# Minibinder mutations against a Roadblock/LAMTOR2 domain

The target is a Roadblock/LAMTOR2 domain-containing protein from Gammaproteobacteria.

Target sequence: MSTTCQDEIRSILRLLKTSTQSDIIGACVVSTDGYLMASQMSTEIDGDRFSSMCASLLALARQMLTEVDIGEMQQVMVMGSNGISVLTYAGQNSVLALTTSPKAIQGRVLMESKRAAREIRRILEGDE

Starting binder sequence: SMPEDIERFKRVVRRYIRARKAEQAANGEEGDEEALKPLFIMFDFGDDKYLLLLVSNEGKALESLPSNSLDTVRTIMNALFAEIEEEVAQ

Every structure and binding effect described here is predicted by computation, not measured.

## Round 1: Lys49Phe

Lys49, on the binder's second strand, becomes phenylalanine. The starting design cannot be placed reliably on the target, so the lysine has no known partners. Computed binding goes down. The variant's placement is also uncertain, leaving no contacts to explain the drop. The starting design remains the template, the best design so far, on which the next mutation is made.

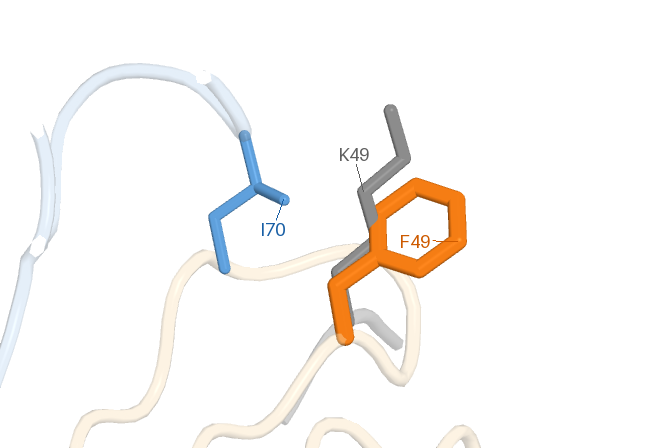
Lys49Phe near target Ile70, with the old side chain in gray, the new one in orange and the target in blue. Here and below, any dashes link polar atoms that lie close in one sampled model; the text goes by what most predictions agree on, which may be fewer bonds.

## Round 2: Phe81Arg

Arginine replaces Phe81 on the binder's second helix, whose contacts are likewise unknown. Predicted affinity is higher, and this variant becomes the template. The binder now has a well-defined position, with Arg81 lying against target Met79 and hydrogen bonding to the backbone of target Pro102. Arginine probably suits the site because it combines a nonpolar stem with a tip that donates hydrogen bonds.

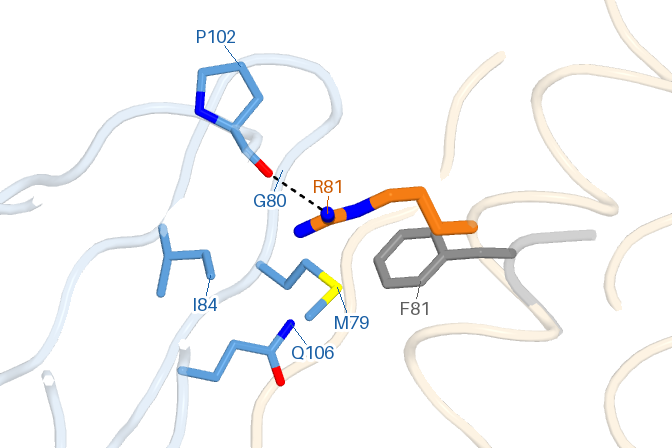
Phe81Arg with target Met79, Gly80, Ile84, Pro102 and Gln106.

## Round 3: Asn78Leu

Binder Asn78, on the same helix, hydrogen bonds to target Gln106 and is changed to leucine. The variant comes out behind the template in the prediction. Its position on the target becomes uncertain. A leucine side chain cannot make the hydrogen bond, which may be helping to seat the helix.

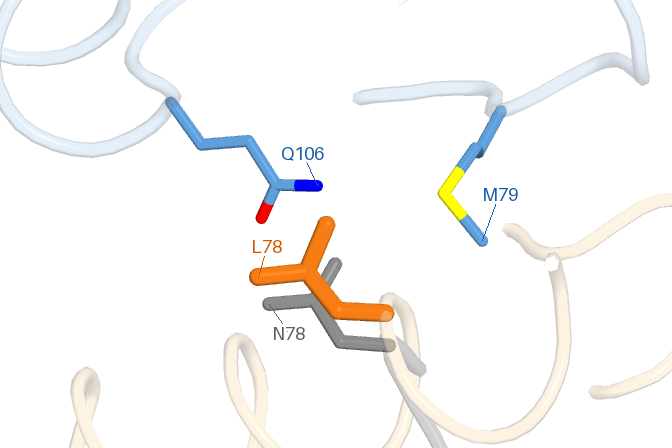
Asn78Leu beside target Met79 and Gln106.

## Round 4: Gly59Asn

Gly59 sits in a binder loop and has no consistent contact with the target. With asparagine there, computed binding goes up sharply, and the mutation is carried forward. Asn59 rests against target Leu60, and binder Ile41 now meets that leucine too. The gain plausibly comes from covering this hydrophobic side chain more fully, perhaps helped by a less flexible loop.

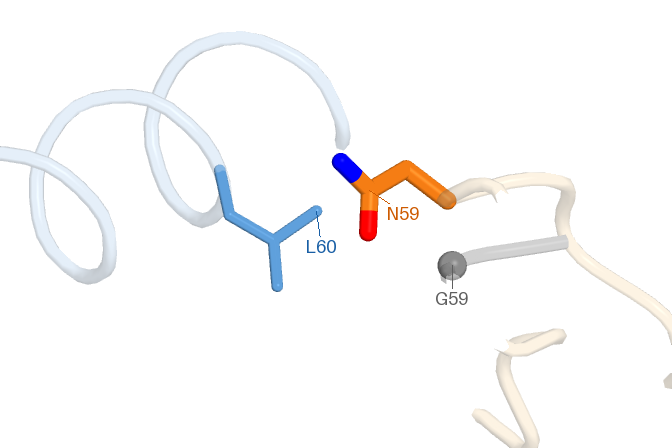
Gly59Asn next to target Leu60.

## Round 5: Phe43Trp

Tryptophan replaces Phe43, which projects from the binder's first strand among target Ala61, Met64, Leu65, Met73 and Val76. The variant scores far below the template. It no longer settles into a reliable complex, suggesting that this hydrophobic pocket fits a single ring but has too little room for tryptophan's fused pair.

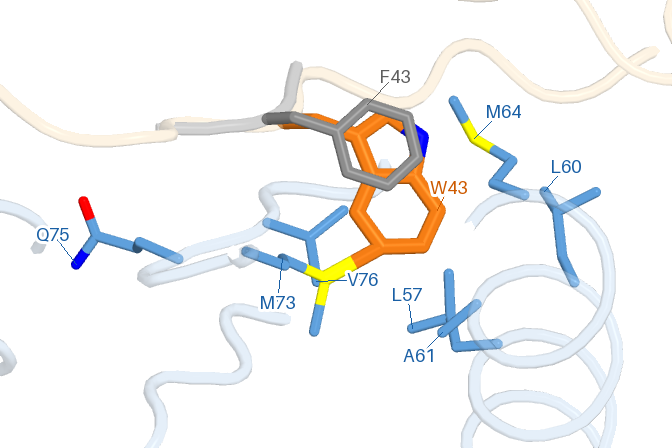
Phe43Trp among target residues including Ala61, Met64, Met73 and Val76.

## Round 6: Leu70Phe

Leu70, on the binder's second helix, touches target Leu110 and is mutated to phenylalanine. The result is expected to be a weaker binder than the template. The ring keeps that contact and also reaches target Gln106 and Gly107, so lost contacts do not explain the drop. Its bulk may sit awkwardly against the target helix.

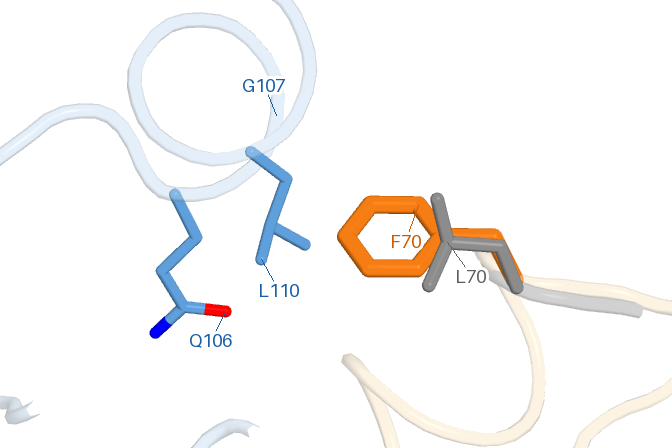
Leu70Phe with target Gln106, Gly107 and Leu110.

## Round 7: Met42Ser

Met42, in the binder's first strand, meets target Met77 through both a backbone hydrogen bond and side-chain packing. With serine in its place, predicted affinity is much lower, and the template stands. No dependable binding arrangement remains. Serine offers the same backbone groups, so the strand pairing probably relies on support from a long nonpolar side chain.

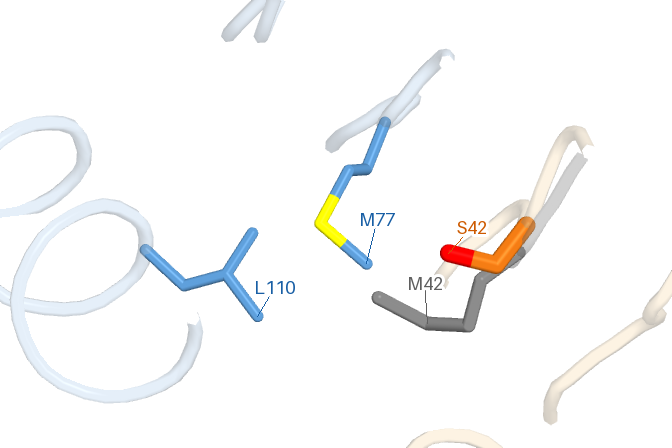
Met42Ser beside target Met77 and Leu110.

## Round 8: Gly46Ala

Further along that binder strand, Gly46 only grazes target Gln74. Changing it to alanine sends computed binding down steeply, and the mutation is dropped. The complex becomes poorly defined, a large effect that such a faint contact cannot explain. The backbone here may need a shape that glycine adopts most easily.

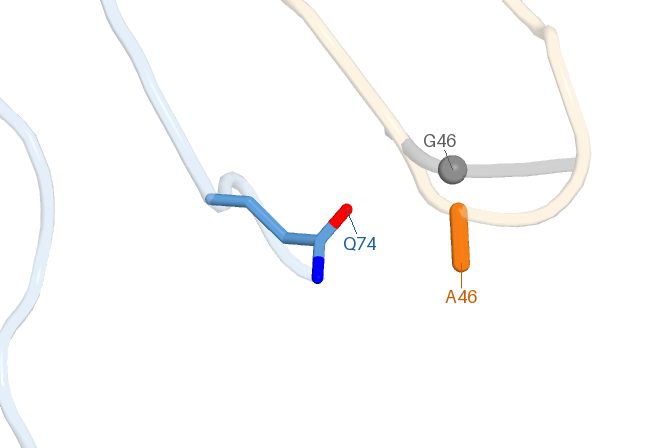
Gly46Ala near target Gln74.

## Round 9: Arg74Leu

Leucine replaces Arg74, which hydrogen bonds from the binder's second helix to target Gln106. The variant comes out far ahead in the prediction and becomes the template. Leu74 nestles against target Met77, Gln106 and Leu110. This patch is largely nonpolar, so covering it with a compact hydrophobic group appears to be worth more than the arginine's hydrogen bond.

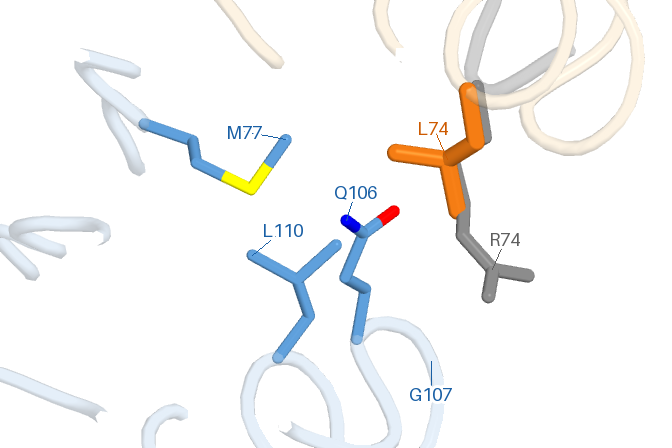
Arg74Leu with target Met77, Gln106, Gly107 and Leu110.

## Round 10: Gly46Gln

Binder Gly46, still just brushing target Gln74, becomes glutamine. The variant scores below the template. Gln46 makes fuller contact with target Gln74, but binder Leu74 loses touch with target Met77. As with alanine, a side chain here may disturb the backbone and shift the binder. The templates differ, so the two substitutions cannot be ranked directly.

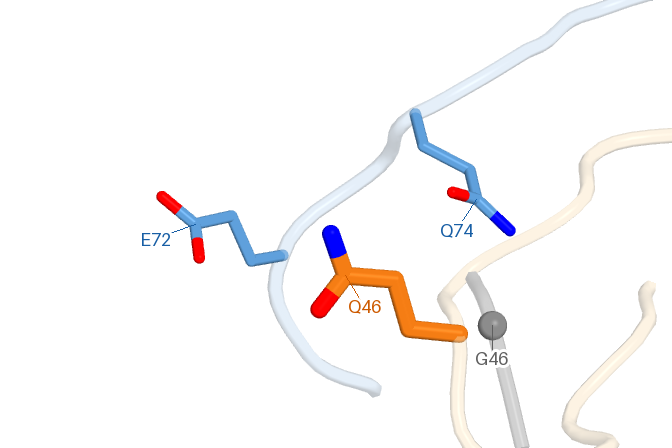
Gly46Gln beside target Glu72 and Gln74.

## Round 11: Phe45Ser

Phe45, on the binder's first strand, lies against target Leu65, Ile70 and Met73. Swapping it for serine gives what is expected to be a much weaker binder, so phenylalanine stays. Ser45 only skims target Ile70, Glu72 and Gln74. Binder Glu34 and Lys37 also part from target Ser81, and binder Arg81 loses its hydrogen bond to target Pro102. Uncovering the hydrophobic patch seems to loosen distant parts of the interface too.

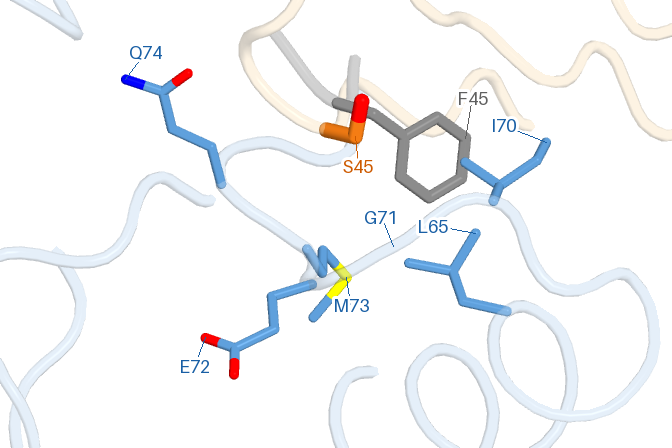
Phe45Ser with target Leu65 and the stretch from Ile70 to Gln74.

## Round 12: Leu53Val

Leu53, on the binder's second strand, contacts target Met64 and is shortened to valine. Predicted affinity is about the same, and the template keeps leucine. Val53 makes no consistent contact with the target. The lost contact appears to matter little, perhaps because binder Phe43 also covers that methionine.

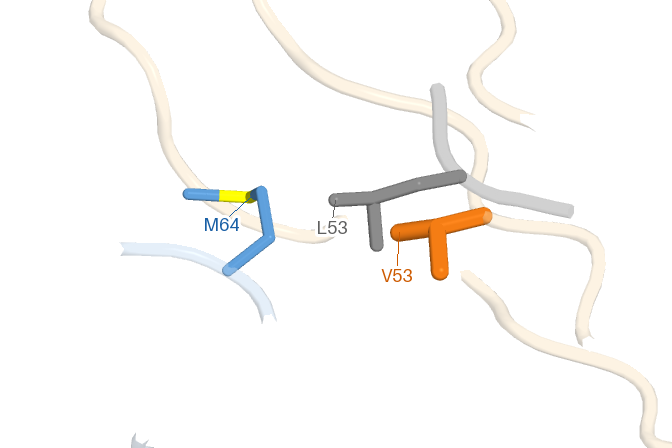
Leu53Val near target Met64.

## Round 13: Phe40Glu

Glutamate replaces Phe40, a residue of the binder's first strand whose backbone hydrogen bonds to that of target Met79. Computed binding goes far down, leaving the template unchanged. The variant cannot be positioned with confidence. A negative charge may be costly beside the nonpolar methionine, and glutamate is also less inclined to form a strand.

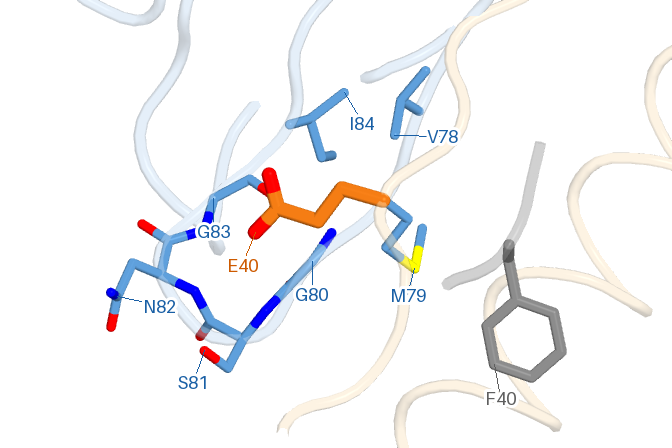
Phe40Glu, overlaid on the template's bound position, with target Val78 through Ile84.

## Round 14: Leu70Phe

Binder Leu70, which touches target Leu110, again becomes phenylalanine, this time in a template carrying Leu74. The variant comes out far behind in the prediction. Phe70 contacts target Gly107 and Leu110, while binder Leu74 loses both target Met77 and Leu110. The ring probably props its helical neighbor away from the target, which could explain the heavier penalty than in round 6.

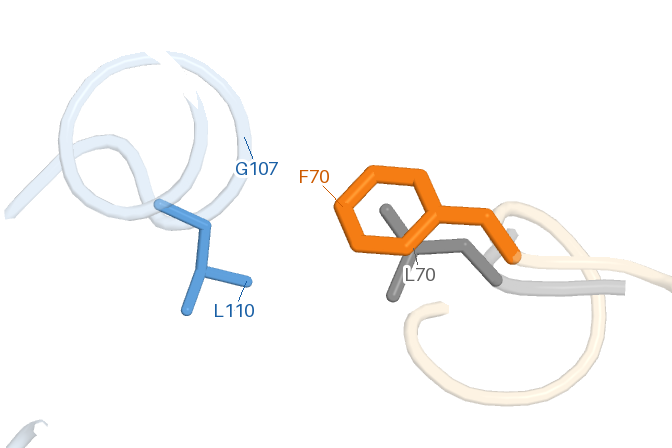
Leu70Phe beside target Gly107 and Leu110.

## Round 15: Leu39Ile

Leu39, in the binder's first strand, rests on target Val78 and is exchanged for isoleucine. The variant scores roughly level with the template and is not carried forward. Ile39 makes only glancing contact with target Val78 and Met79, suggesting that close packing at this position contributes little.

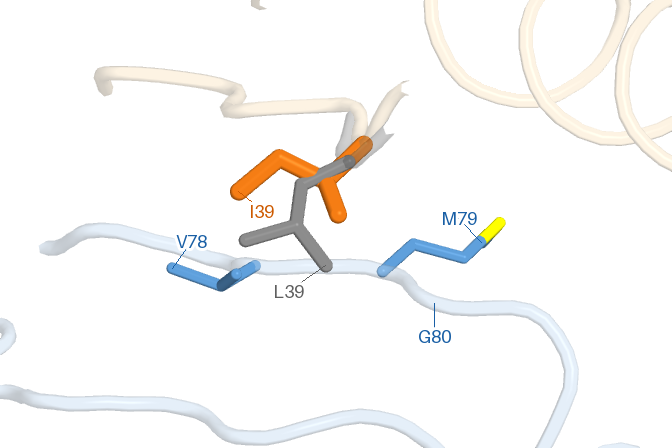
Leu39Ile with target Val78, Met79 and Gly80.

## Round 16: Phe40Leu

Binder Phe40, paired through its backbone with target Met79, becomes leucine. This variant is expected to be a stronger binder and takes over as the template. The backbone bond persists, and binder Asn78 gains contact with target Met79. Binder Arg81 moves its hydrogen bond from the backbone of target Pro102 to that of Gly80, while binder Glu34 and Lys37 leave target Ser81. A smaller side chain that is still nonpolar may let the helix settle more comfortably.

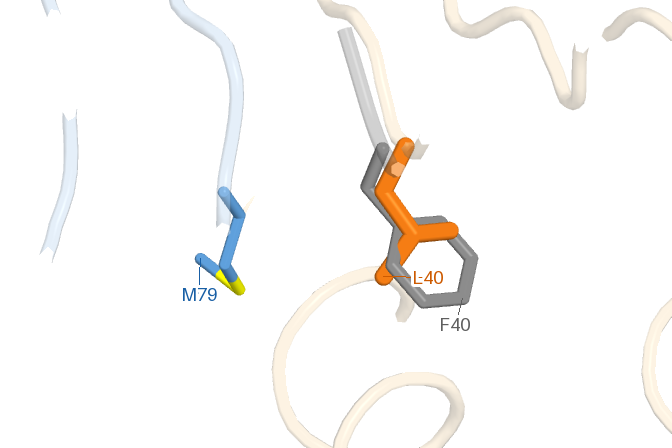
Phe40Leu next to target Met79.

## Round 17: Met42Lys

Lysine replaces binder Met42, which pairs with the backbone of target Met77 and now lies against both target Met77 and Leu110. Predicted affinity is far lower than the template's. The binder's placement becomes unreliable. Lysine has the length that serine lacks but brings a charge, so together the two results suggest that this site needs hydrophobic filling.

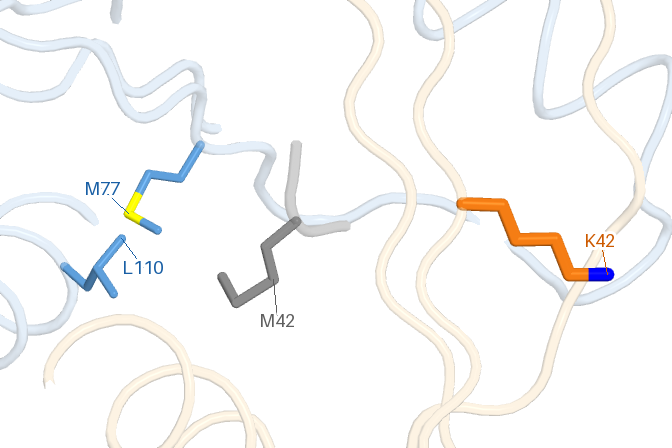
Met42Lys, superimposed on the template's bound position, with target Met77 and Leu110.

## Round 18: Leu74Trp

Binder Leu74, in contact with target Met77, Gln106 and Leu110, is enlarged to tryptophan. Computed binding goes down, and leucine stays. Trp74 keeps those partners and adds target Met79 and Ile84, while binder Lys37 and Leu40 gain contacts with target Ser81 and Met79, respectively. However, binder Asn78 loses target Met79 and Gln106, and binder Arg81 loses its bond to target Gly80. The large ring likely displaces interactions worth more than those it adds.

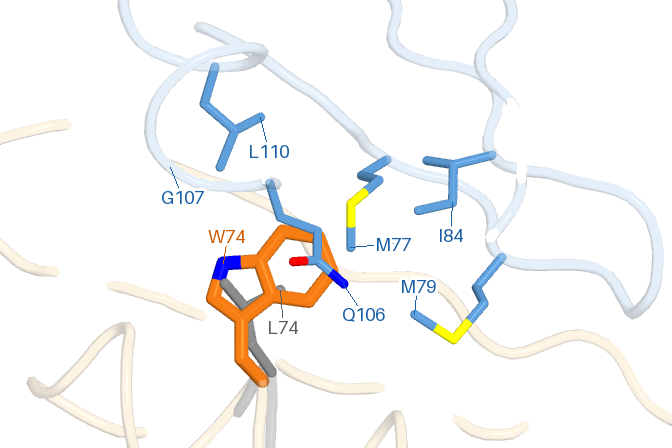
Leu74Trp among target Met77, Met79, Ile84, Gln106, Gly107 and Leu110.

## Round 19: Leu70Ile

Isoleucine replaces binder Leu70, which sits against target Leu110. The prediction is essentially unchanged, and so the template is kept. Ile70 preserves the contact. Binder Lys37 and Glu85 gain hydrogen bonds to target Ser81, and binder Leu51 reaches target Ile70, without evident benefit. The position seems to accept either leucine-sized side chain more readily than an aromatic ring.

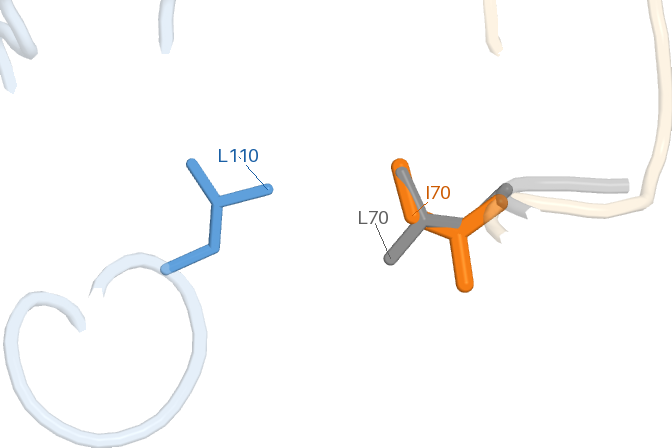
Leu70Ile beside target Leu110.

## Phe40Leu, Gly59Asn, Arg74Leu and Phe81Arg together

The best design overall is the template from round 16. It carries these four mutations, and its predicted affinity is far higher than that of the starting design.

Final binder sequence: SMPEDIERFKRVVRRYIRARKAEQAANGEEGDEEALKPLLIMFDFGDDKYLLLLVSNENKALESLPSNSLDTVLTIMNALRAEIEEEVAQ

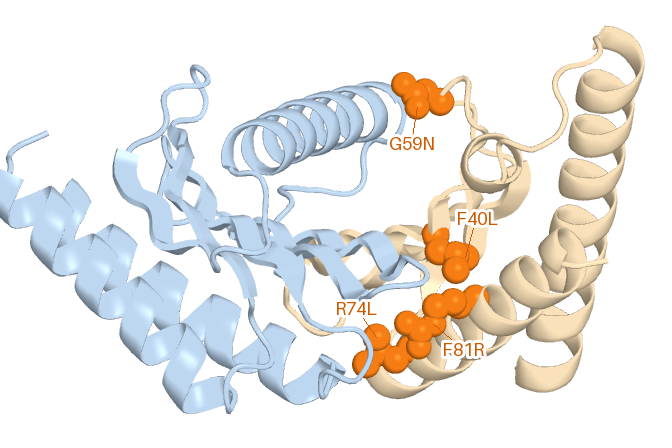
The whole final complex, with the target in pale blue, the binder in pale orange and the side chains that differ from the start as orange spheres.

## What this target wants from a binder

The predictions favor a binder strand that pairs with the target's backbone, through binder Leu40 to target Met79, Met42 to target Met77, and Asp44 to target Gln74 and Gln75. Asp44 also forms a salt bridge with target Lys114, though no round tests it. Hydrophobic side chains appear to secure this strand: methionine at 42, phenylalanine at 43 and 45 for the nonpolar surface around target Met64, Leu65 and Met73, and leucine in preference to phenylalanine at 40. Glycine is favored at binder position 46, and asparagine at loop position 59, against target Leu60.

On the binder's second helix, the predictions favor leucine or isoleucine at 70 and leucine at 74, both against target Leu110. Further along, they favor side chains that can hydrogen bond, with Asn78 reaching target Gln106 and Arg81 reaching the target backbone. Binder positions 39 and 53 tolerate the conservative changes tried.

The changes to avoid, by these predictions, are a charged residue at binder position 40 or 42, serine at 42 or 45, a side chain at 46, leucine at 78, and larger aromatic residues at 43, 70 or 74. A bulkier residue can touch more of the target and still lower computed binding, so each mutation is best judged together with what its neighbors lose.